Designing a minibinder against a DUF3019 protein

The target is a DUF3019 domain-containing protein from Paraglaciecola.

Target sequence: MANTPSWTVQPNICIAKEVGETCHIQLIITTQNLQSGVYCLFMGSKKVICSQKGGLPRKLALSYSENISLILKDKTGSQVLSHNLSIKYKEAKKYRRRIRNPWSIF

Starting binder sequence: SNSDELFDYLFQAVNRMLIYLVQGRRDLAEEVFSMLESSMKPEDQDKARRMFREILSAFERFRRSGNKEEFHDDIDDAFYDFVDEVL

The two are predicted to dock like this:
Amino acid sequence: MANTPSWTVQPNICIAKEVGETCHIQLIITTQNLQSGVYCLFMGSKKVICSQKGGLPRKLALSYSENISLILKDKTGSQVLSHNLSIKYKEAKKYRRRIRNPWSIF
Amino acid sequence: SNSDELFDYLFQAVNRMLIYLVQGRRDLAEEVFSMLESSMKPEDQDKARRMFREILSAFERFRRSGNKEEFHDDIDDAFYDFVDEVL
Repeated sequence: MANTPSWTVQPNICIAKEVGETCHIQLIITTQNLQSGVYCLFMGSKKVICSQKGGLPRKLALSYSENISLILKDKTGSQVLSHNLSIKYKEAKKYRRRIRNPWSIF
Repeated sequence: SNSDELFDYLFQAVNRMLIYLVQGRRDLAEEVFSMLESSMKPEDQDKARRMFREILSAFERFRRSGNKEEFHDDIDDAFYDFVDEVL
């Protein structure tokens, strides 16, 4: 049996200043156990790019304005992999008098 | 809250960097930092890189001295100065 395909896509968060801001990020994509063939990346229903010889691009620039899913589909249109992209917004709320958490290595 | 999620995201990223540094895997610590940096807007990326350089310097001092308390304080200073500037 073939190994289960997987991927690492980074980052999964864009830290934005205010609601409605478009995020412009560069994704780093690494796949594992992906069989040879044609795959296409989708952002929601929008096709972003399809694989070339040598697979998916390692670096991919994207722009998005709301939480979305990045979906890899095979030639039959079946979802093979997914990755959630989110936007988190800064707040003026504070870390004053916050108890400092210990670091894991101590 | 949204700010608690951001704090946890940043805190966990630094924890992962430290774990890799202690394991002798500076290359993996640098990959974690690259992910953190790429999640930030350009105006905050310089601040993040400064924090990372301070963490690396603190780790090098720790390797020579073995002083855990000083290392902990140095990491605290680097991280919370960064958080105060960007959150």

All structures and outcomes here come from computed predictions, not from measurements of binding.

Problem: The starting binder is the first incumbent, the design to beat. A mutant changes its serine 38 to valine and leucine 87 to arginine. Ser38, in helix 2, grazes target Pro11, Ile25 and Gln26, while the terminal Leu87 rests on target Tyr95. What happens?

Solution: The pair is predicted to weaken binding and is dropped. The mutant cannot be placed reliably on the target, so its contacts offer no explanation.

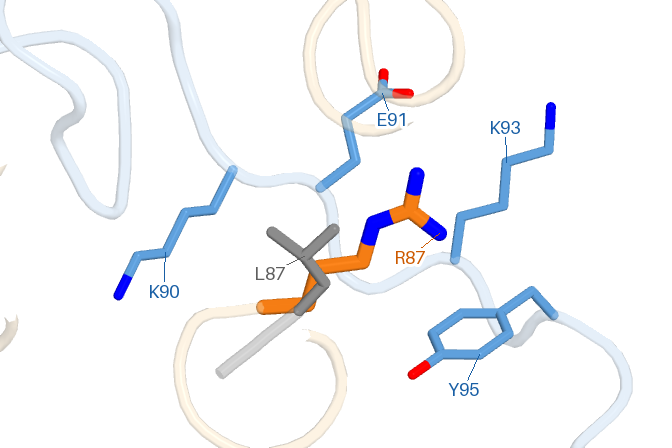
Leucine 87 to arginine near target Lys90, Glu91 and Tyr95, with the old side chain gray, the new one orange and target residues blue. Dashes in these pictures mark polar contacts in a single prediction; some don't hold up in repeat predictions, and the text doesn't count them.

Problem: Binder Phe7, in helix 1, lies against target Tyr95. Binder Ser39, in helix 2, touches target Pro11 and shares a backbone hydrogen bond with target Ile15. What follows from changing phenylalanine 7 to tryptophan and serine 39 to tyrosine?

Solution: Weaker binding is predicted, and the incumbent stays. Either larger side chain might crowd the interface, but no dependable pose is available to check.

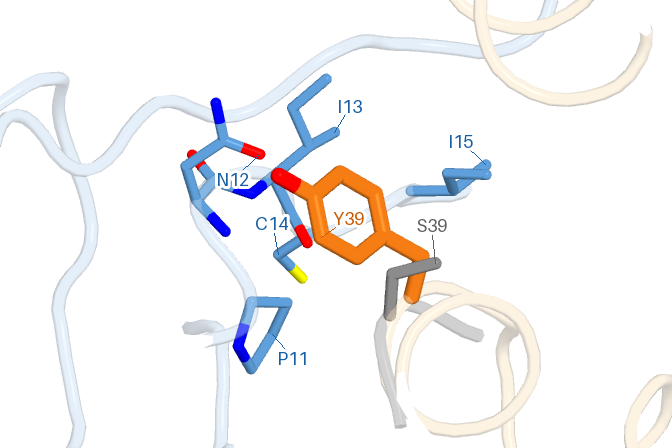
Serine 39 to tyrosine, overlaid on the incumbent's pose beside target Pro11 through Ile15.

Problem: Binder Asp44, in helix 3, forms a salt bridge with target Lys90. How does aspartate 44 to asparagine fare?

Solution: This substitution is predicted to weaken binding and is rejected. The mutant's placement is uncertain, but since asparagine keeps the size and removes the charge, the salt bridge probably matters.

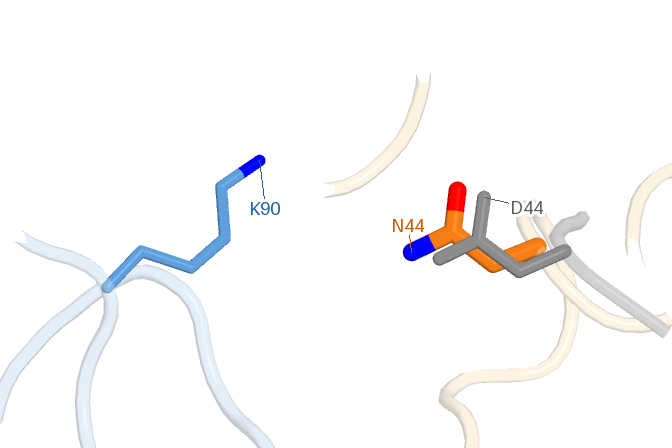
Aspartate 44 to asparagine beside target Lys90.

Problem: A mutant changes aspartate 4 to asparagine and isoleucine 75 to phenylalanine. Binder Asp4 has no lasting target contact, while Ile75, in helix 4, leans on target Trp103. Does binding change?

Solution: Predicted binding is about the same, so the incumbent remains. Phe75 meets target Asn101, and contacts form elsewhere with target Phe106 and Arg98, but binder Phe11 and Val14 lose target Trp103. Gains and losses may cancel.

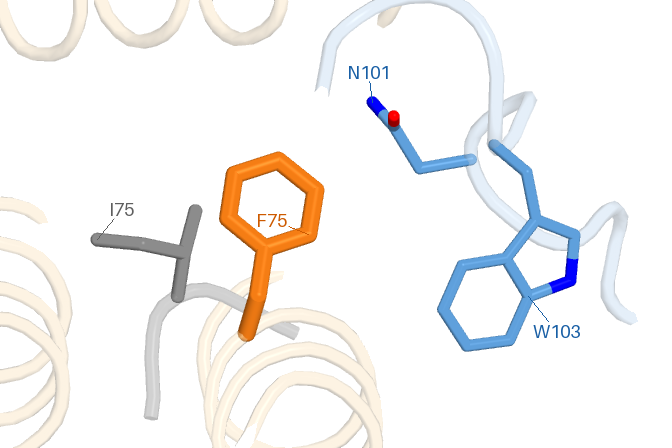
Isoleucine 75 to phenylalanine with target Asn101 and Trp103.

Problem: In binder helix 4, Glu69 has no steady partner, while Tyr80 lies against target Arg100 and hydrogen bonds to the backbone of target Asn101. What comes of glutamate 69 to histidine with tyrosine 80 to tryptophan?

Solution: The pair is predicted to strengthen binding greatly, and this mutant becomes the incumbent. Trp80 spreads over target Arg96, Arg98 and Ile99 and hydrogen bonds to the Ile99 backbone, whereas His69 only brushes target Arg100. Binder Phe11 also gains target Pro102. A broad indole ring suits long arginine side chains and may explain the gain, though neither substitution is tested alone.

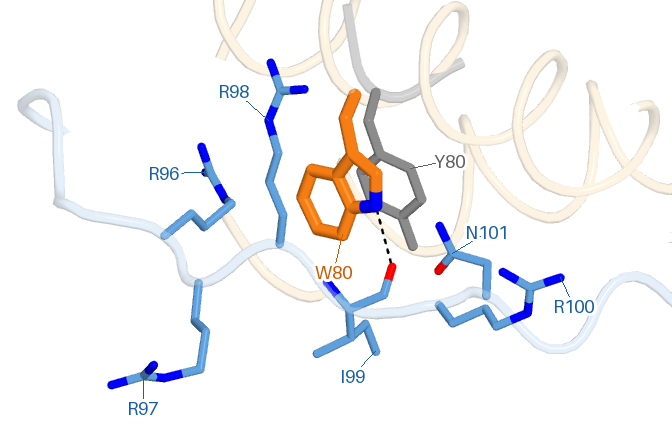
Tyrosine 80 to tryptophan along target Arg96 through Asn101.

Problem: Binder His69 brushes target Arg100, and Glu85, further along helix 4, has no stable target contact. What is the effect of histidine 69 to asparagine with glutamate 85 to aspartate?

Solution: Binding is predicted to weaken, so neither is kept. Asn69 hydrogen bonds to target Arg100, Asp85 stays unengaged, and binder Phe79 loses target Asn101. These contacts do not clearly explain the result.

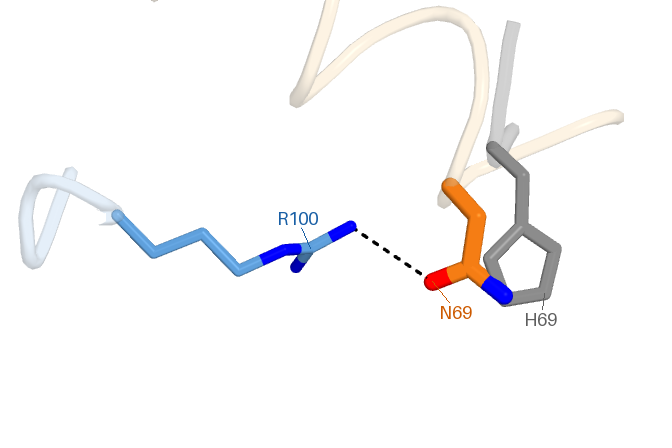
Histidine 69 to asparagine beside target Arg100.

Problem: Binder Asn15, in helix 1, sits against target Trp103 and Ser104, hydrogen bonding to both the backbone and side chain of Ser104. What does asparagine 15 to glutamine do?

Solution: It is predicted to weaken binding, and Asn15 stays. Gln15 keeps the packing and backbone bond but loses the bond to the serine side chain. The longer amide probably fits less precisely, and new contacts elsewhere with target Phe106 do not appear to compensate.

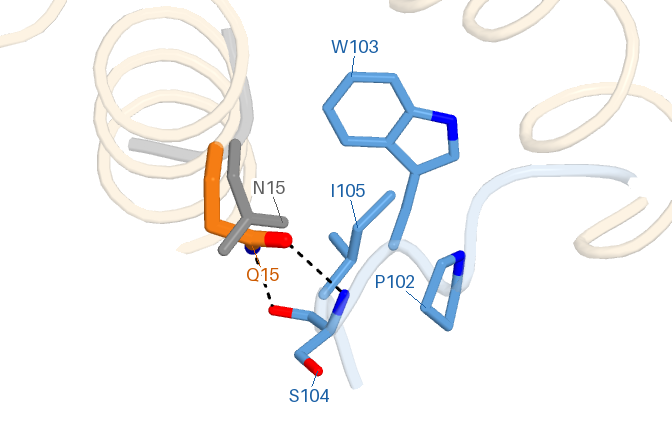
Asparagine 15 to glutamine with target Trp103 and Ser104.

Problem: At the start of helix 1, binder Asn2 hydrogen bonds to the backbone of target Tyr89. It also touches target Glu91 and bonds to it through its own backbone. How does asparagine 2 to aspartate compare?

Solution: Stronger binding is predicted, making this the incumbent. Asp2 keeps both hydrogen bonds and now rests against target Lys88. A negative charge probably suits that lysine, and may also stabilize the helix's amino end.

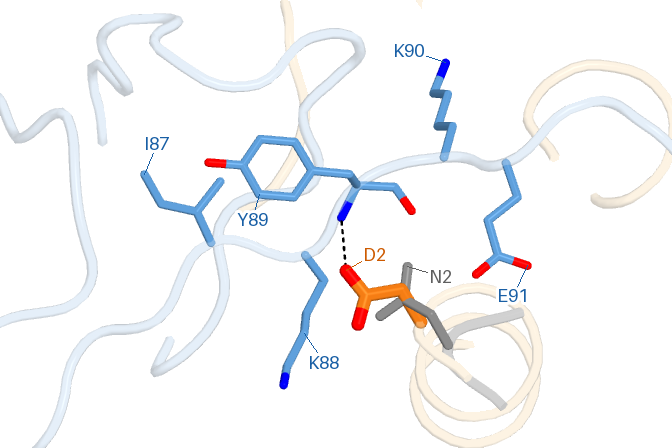
Asparagine 2 to aspartate with target Lys88, Tyr89 and Glu91.

Problem: Binder Glu5 forms a salt bridge with target Lys88. Binder Asp76, in helix 4, touches target Arg100 and hydrogen bonds to target Asn101 and Trp103. What if a mutant changes glutamate 5 to asparagine and aspartate 76 to asparagine?

Solution: Little change in binding is predicted, and the incumbent holds. The salt bridge disappears, and Asn76 retains only the Trp103 bond. The binder shifts, and its Ser3 and Asp4 take over from Asp2 at target Lys88 and Tyr89, perhaps offsetting the losses.

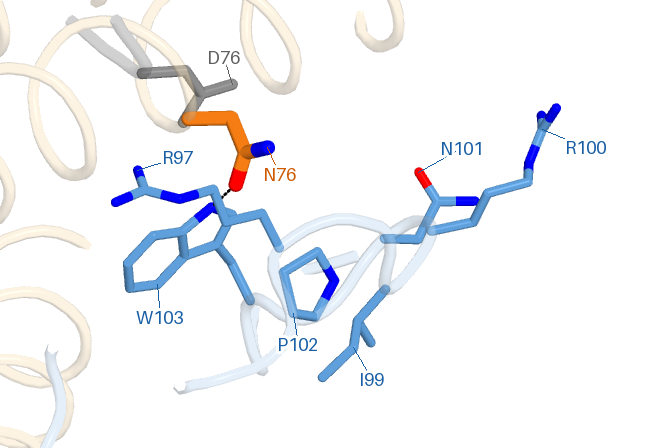
Aspartate 76 to asparagine with target Arg100, Asn101 and Trp103.

Problem: Binder Phe11, in helix 1, nestles against target Asn101, Pro102 and Trp103, and binder Leu87 now touches target Arg96. What results from phenylalanine 11 to glutamine with leucine 87 to valine?

Solution: Together they are predicted to weaken binding greatly and are discarded. Gln11 still touches target Pro102 and Trp103 and adds a hydrogen bond to the Pro102 backbone, while Val87 scarcely reaches the target. Lost nonpolar surface is a likely cause, at either position or both.

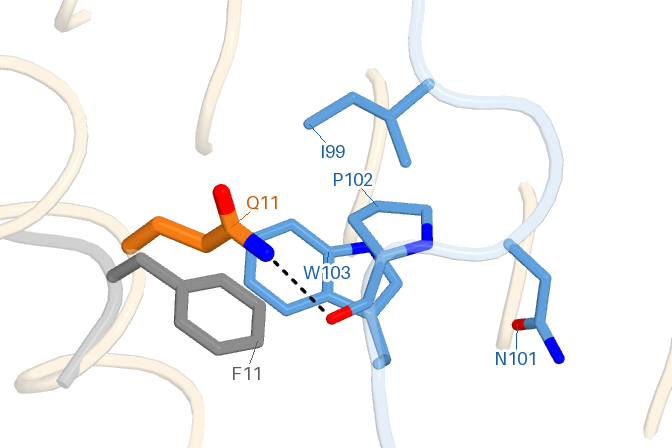
Phenylalanine 11 to glutamine with target Asn101, Pro102 and Trp103.

Problem: In binder helix 1, Ser3 touches target Glu91, and Leu6 touches target Ile15 and Lys88. How does serine 3 to asparagine with leucine 6 to isoleucine perform?

Solution: The substitutions are predicted to strengthen binding, and both enter the incumbent. Asn3 adds a hydrogen bond to the backbone of target Glu91, and Ile6 reaches target Lys90 while keeping the earlier partners. Binder Tyr9 and Glu31 gain target Pro11 and Ile28, respectively. Either substitution may seat the helix more snugly.

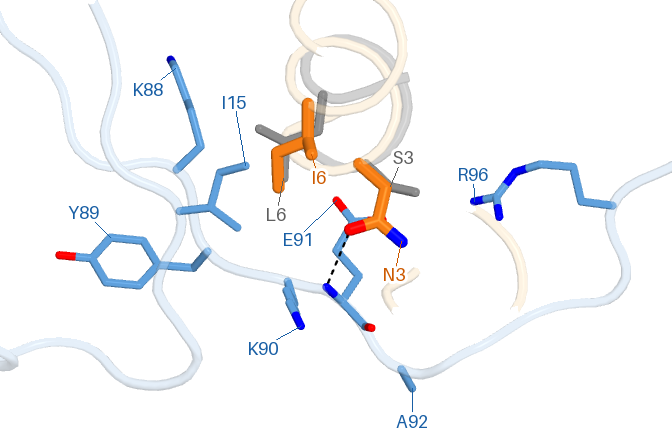
Leucine 6 to isoleucine and serine 3 to asparagine with target Ile15, Lys88, Lys90 and Glu91.

Problem: Binder Asp2 rests on target Lys88 and hydrogen bonds with target Tyr89 and Glu91. What about aspartate 2 to phenylalanine?

Solution: Much weaker binding is predicted, so Asp2 stays. Phe2 holds only target Glu91, and binder Glu5, Tyr9 and Glu31 each lose some packing. The ring can neither complement the lysine's charge nor replace the bond to Tyr89, which likely accounts for the drop.

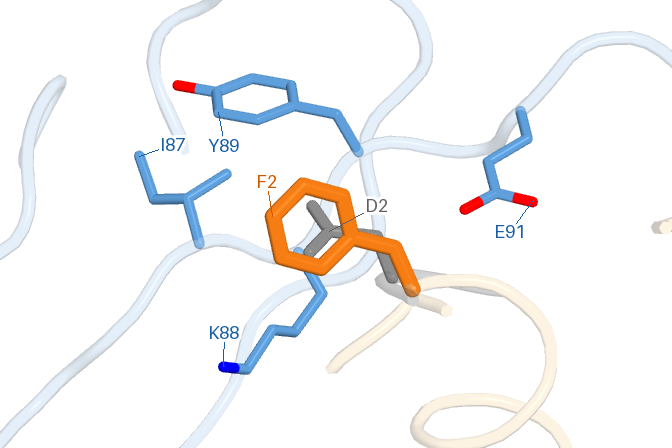
Aspartate 2 to phenylalanine with target Lys88, Tyr89 and Glu91.

Problem: Binder Met35, in helix 2, lies across target Gln10, Pro11 and Ile28. What does methionine 35 to glutamine bring?

Solution: Binding is predicted to stay about level, and the incumbent is retained. Gln35 touches only target Ile28, which binder Glu31 no longer reaches. The methionine's extra contacts seem to contribute little.

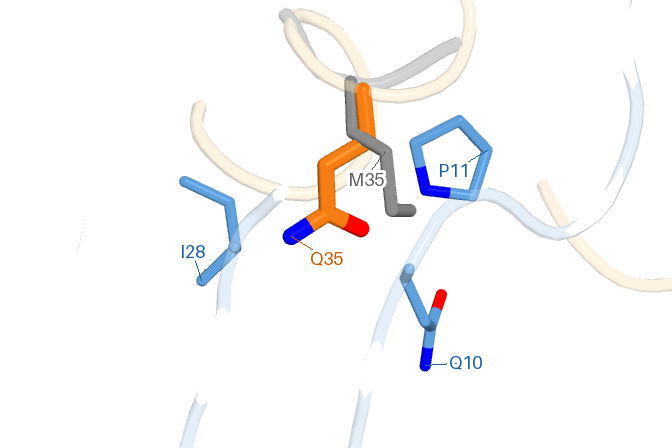
Methionine 35 to glutamine with target Gln10, Pro11 and Ile28.

Problem: Binder Glu31, in helix 2, touches target Ile28 and pairs with target Arg58. Binder Lys41, in a loop, touches target Ala16, pairs with target Glu21 and hydrogen bonds to the backbone of target Thr22. What follows from glutamate 31 to glutamine with lysine 41 to valine?

Solution: The changes are predicted to weaken binding and are set aside. Both new side chains only skim the target. Losing the salt bridges is a plausible cause, though their shares cannot be separated.

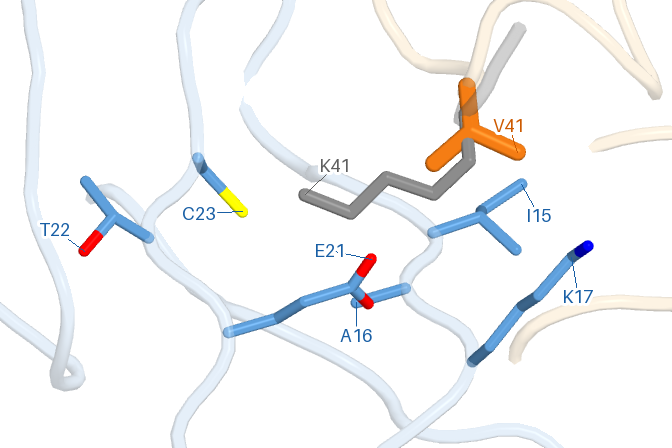
Lysine 41 to valine with target Ala16, Glu21 and Thr22.

Problem: Binder Phe79, in helix 4, presses against target Trp103. How does phenylalanine 79 to tyrosine fare?

Solution: Predicted binding is essentially unchanged, and Phe79 stays. Tyr79 keeps target Trp103 and adds target Asn101, suggesting that the shared ring does the work and the hydroxyl is merely tolerated.

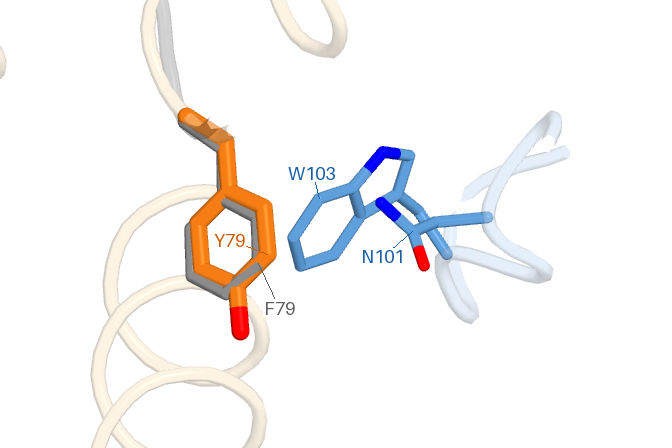
Phenylalanine 79 to tyrosine with target Asn101 and Trp103.

Problem: Binder Ser38 now sits against target Ile25 and Gln26, hydrogen bonding to the latter's backbone. Binder Val83, in helix 4, grazes target Arg96. What happens with serine 38 to alanine and valine 83 to isoleucine?

Solution: The mutant is predicted to bind about as well and is not adopted. Ala38 touches target Pro11 instead, binder Ser39 gains target Ile13, and Ile83 remains peripheral. The new packing may balance the loss of the serine's bond and of binder Glu31's contacts.

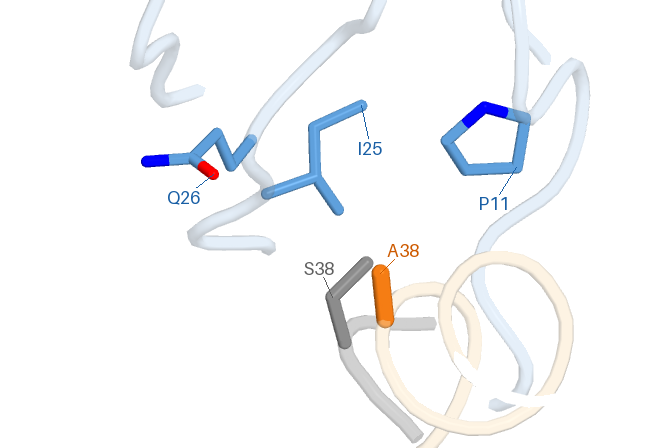
Serine 38 to alanine with target Pro11, Ile25 and Gln26.

Problem: Binder Asp2 engages target Lys88, Tyr89 and Glu91, and binder Asp44 pairs with target Lys90. What is the effect of aspartate 2 to glutamate with aspartate 44 to serine?

Solution: This combination is predicted to weaken binding, leaving the incumbent in place. Glu2 preserves the aspartate's contacts, but Ser44 has no steady partner, and nearby binder Met40 and Lys41 lose some packing. The missing salt bridge is the likelier cause, in keeping with the Asn44 mutant, although Glu2 may contribute.

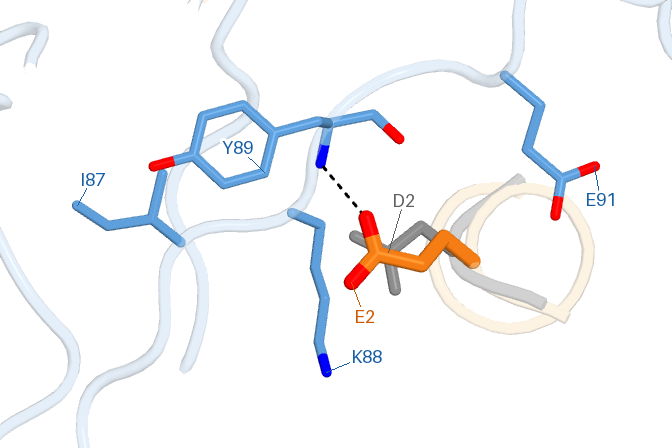
Aspartate 2 to glutamate with target Lys88, Tyr89 and Glu91.

The best design overall carries Asp2, Asn3, Ile6, His69 and Trp80, which together are predicted to strengthen binding greatly over the start. Its interface is modelled with confidence.

Final binder sequence: SDNDEIFDYLFQAVNRMLIYLVQGRRDLAEEVFSMLESSMKPEDQDKARRMFREILSAFERFRRSGNKHEFHDDIDDAFWDFVDEVL

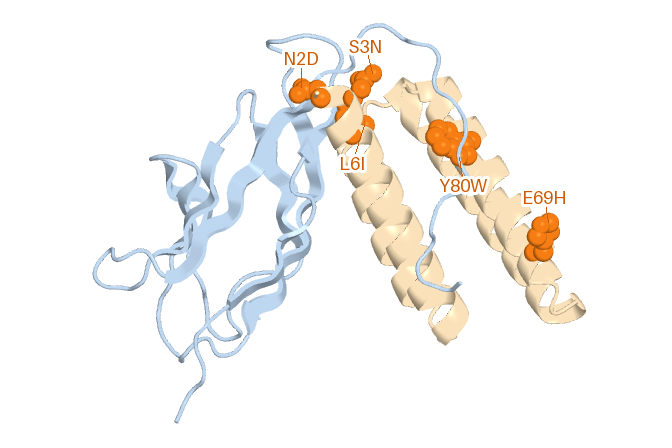
The final complex, with the target pale blue, the binder pale orange and side chains that differ from the start as orange spheres.

Along target Arg96 to Phe106, the predictions favor aromatic and nonpolar side chains with well-placed hydrogen bonds. Binder Phe11, Val14, Leu18, Ile75 and Phe79 surround target Trp103, with tyrosine acceptable at 79. Binder position 15 prefers asparagine for bonding to target Ser104, and Trp80, introduced alongside His69, covers target Arg96, Arg98 and Ile99.

Around the target's strands and neighboring loops, the predictions favor complementary charges and close packing: aspartate at binder position 2 for target Lys88, aspartate at 44 for target Lys90, probably lysine at 41 for target Glu21, and the binder pair Asn3 and Ile6. They argue against phenylalanine at binder position 2, a longer amide at 15 and a neutral residue at 44. On the less certain evidence of paired substitutions, they also discourage removing the ring at 11, replacing the leucine at 87 and adding bulk at 7 and 39.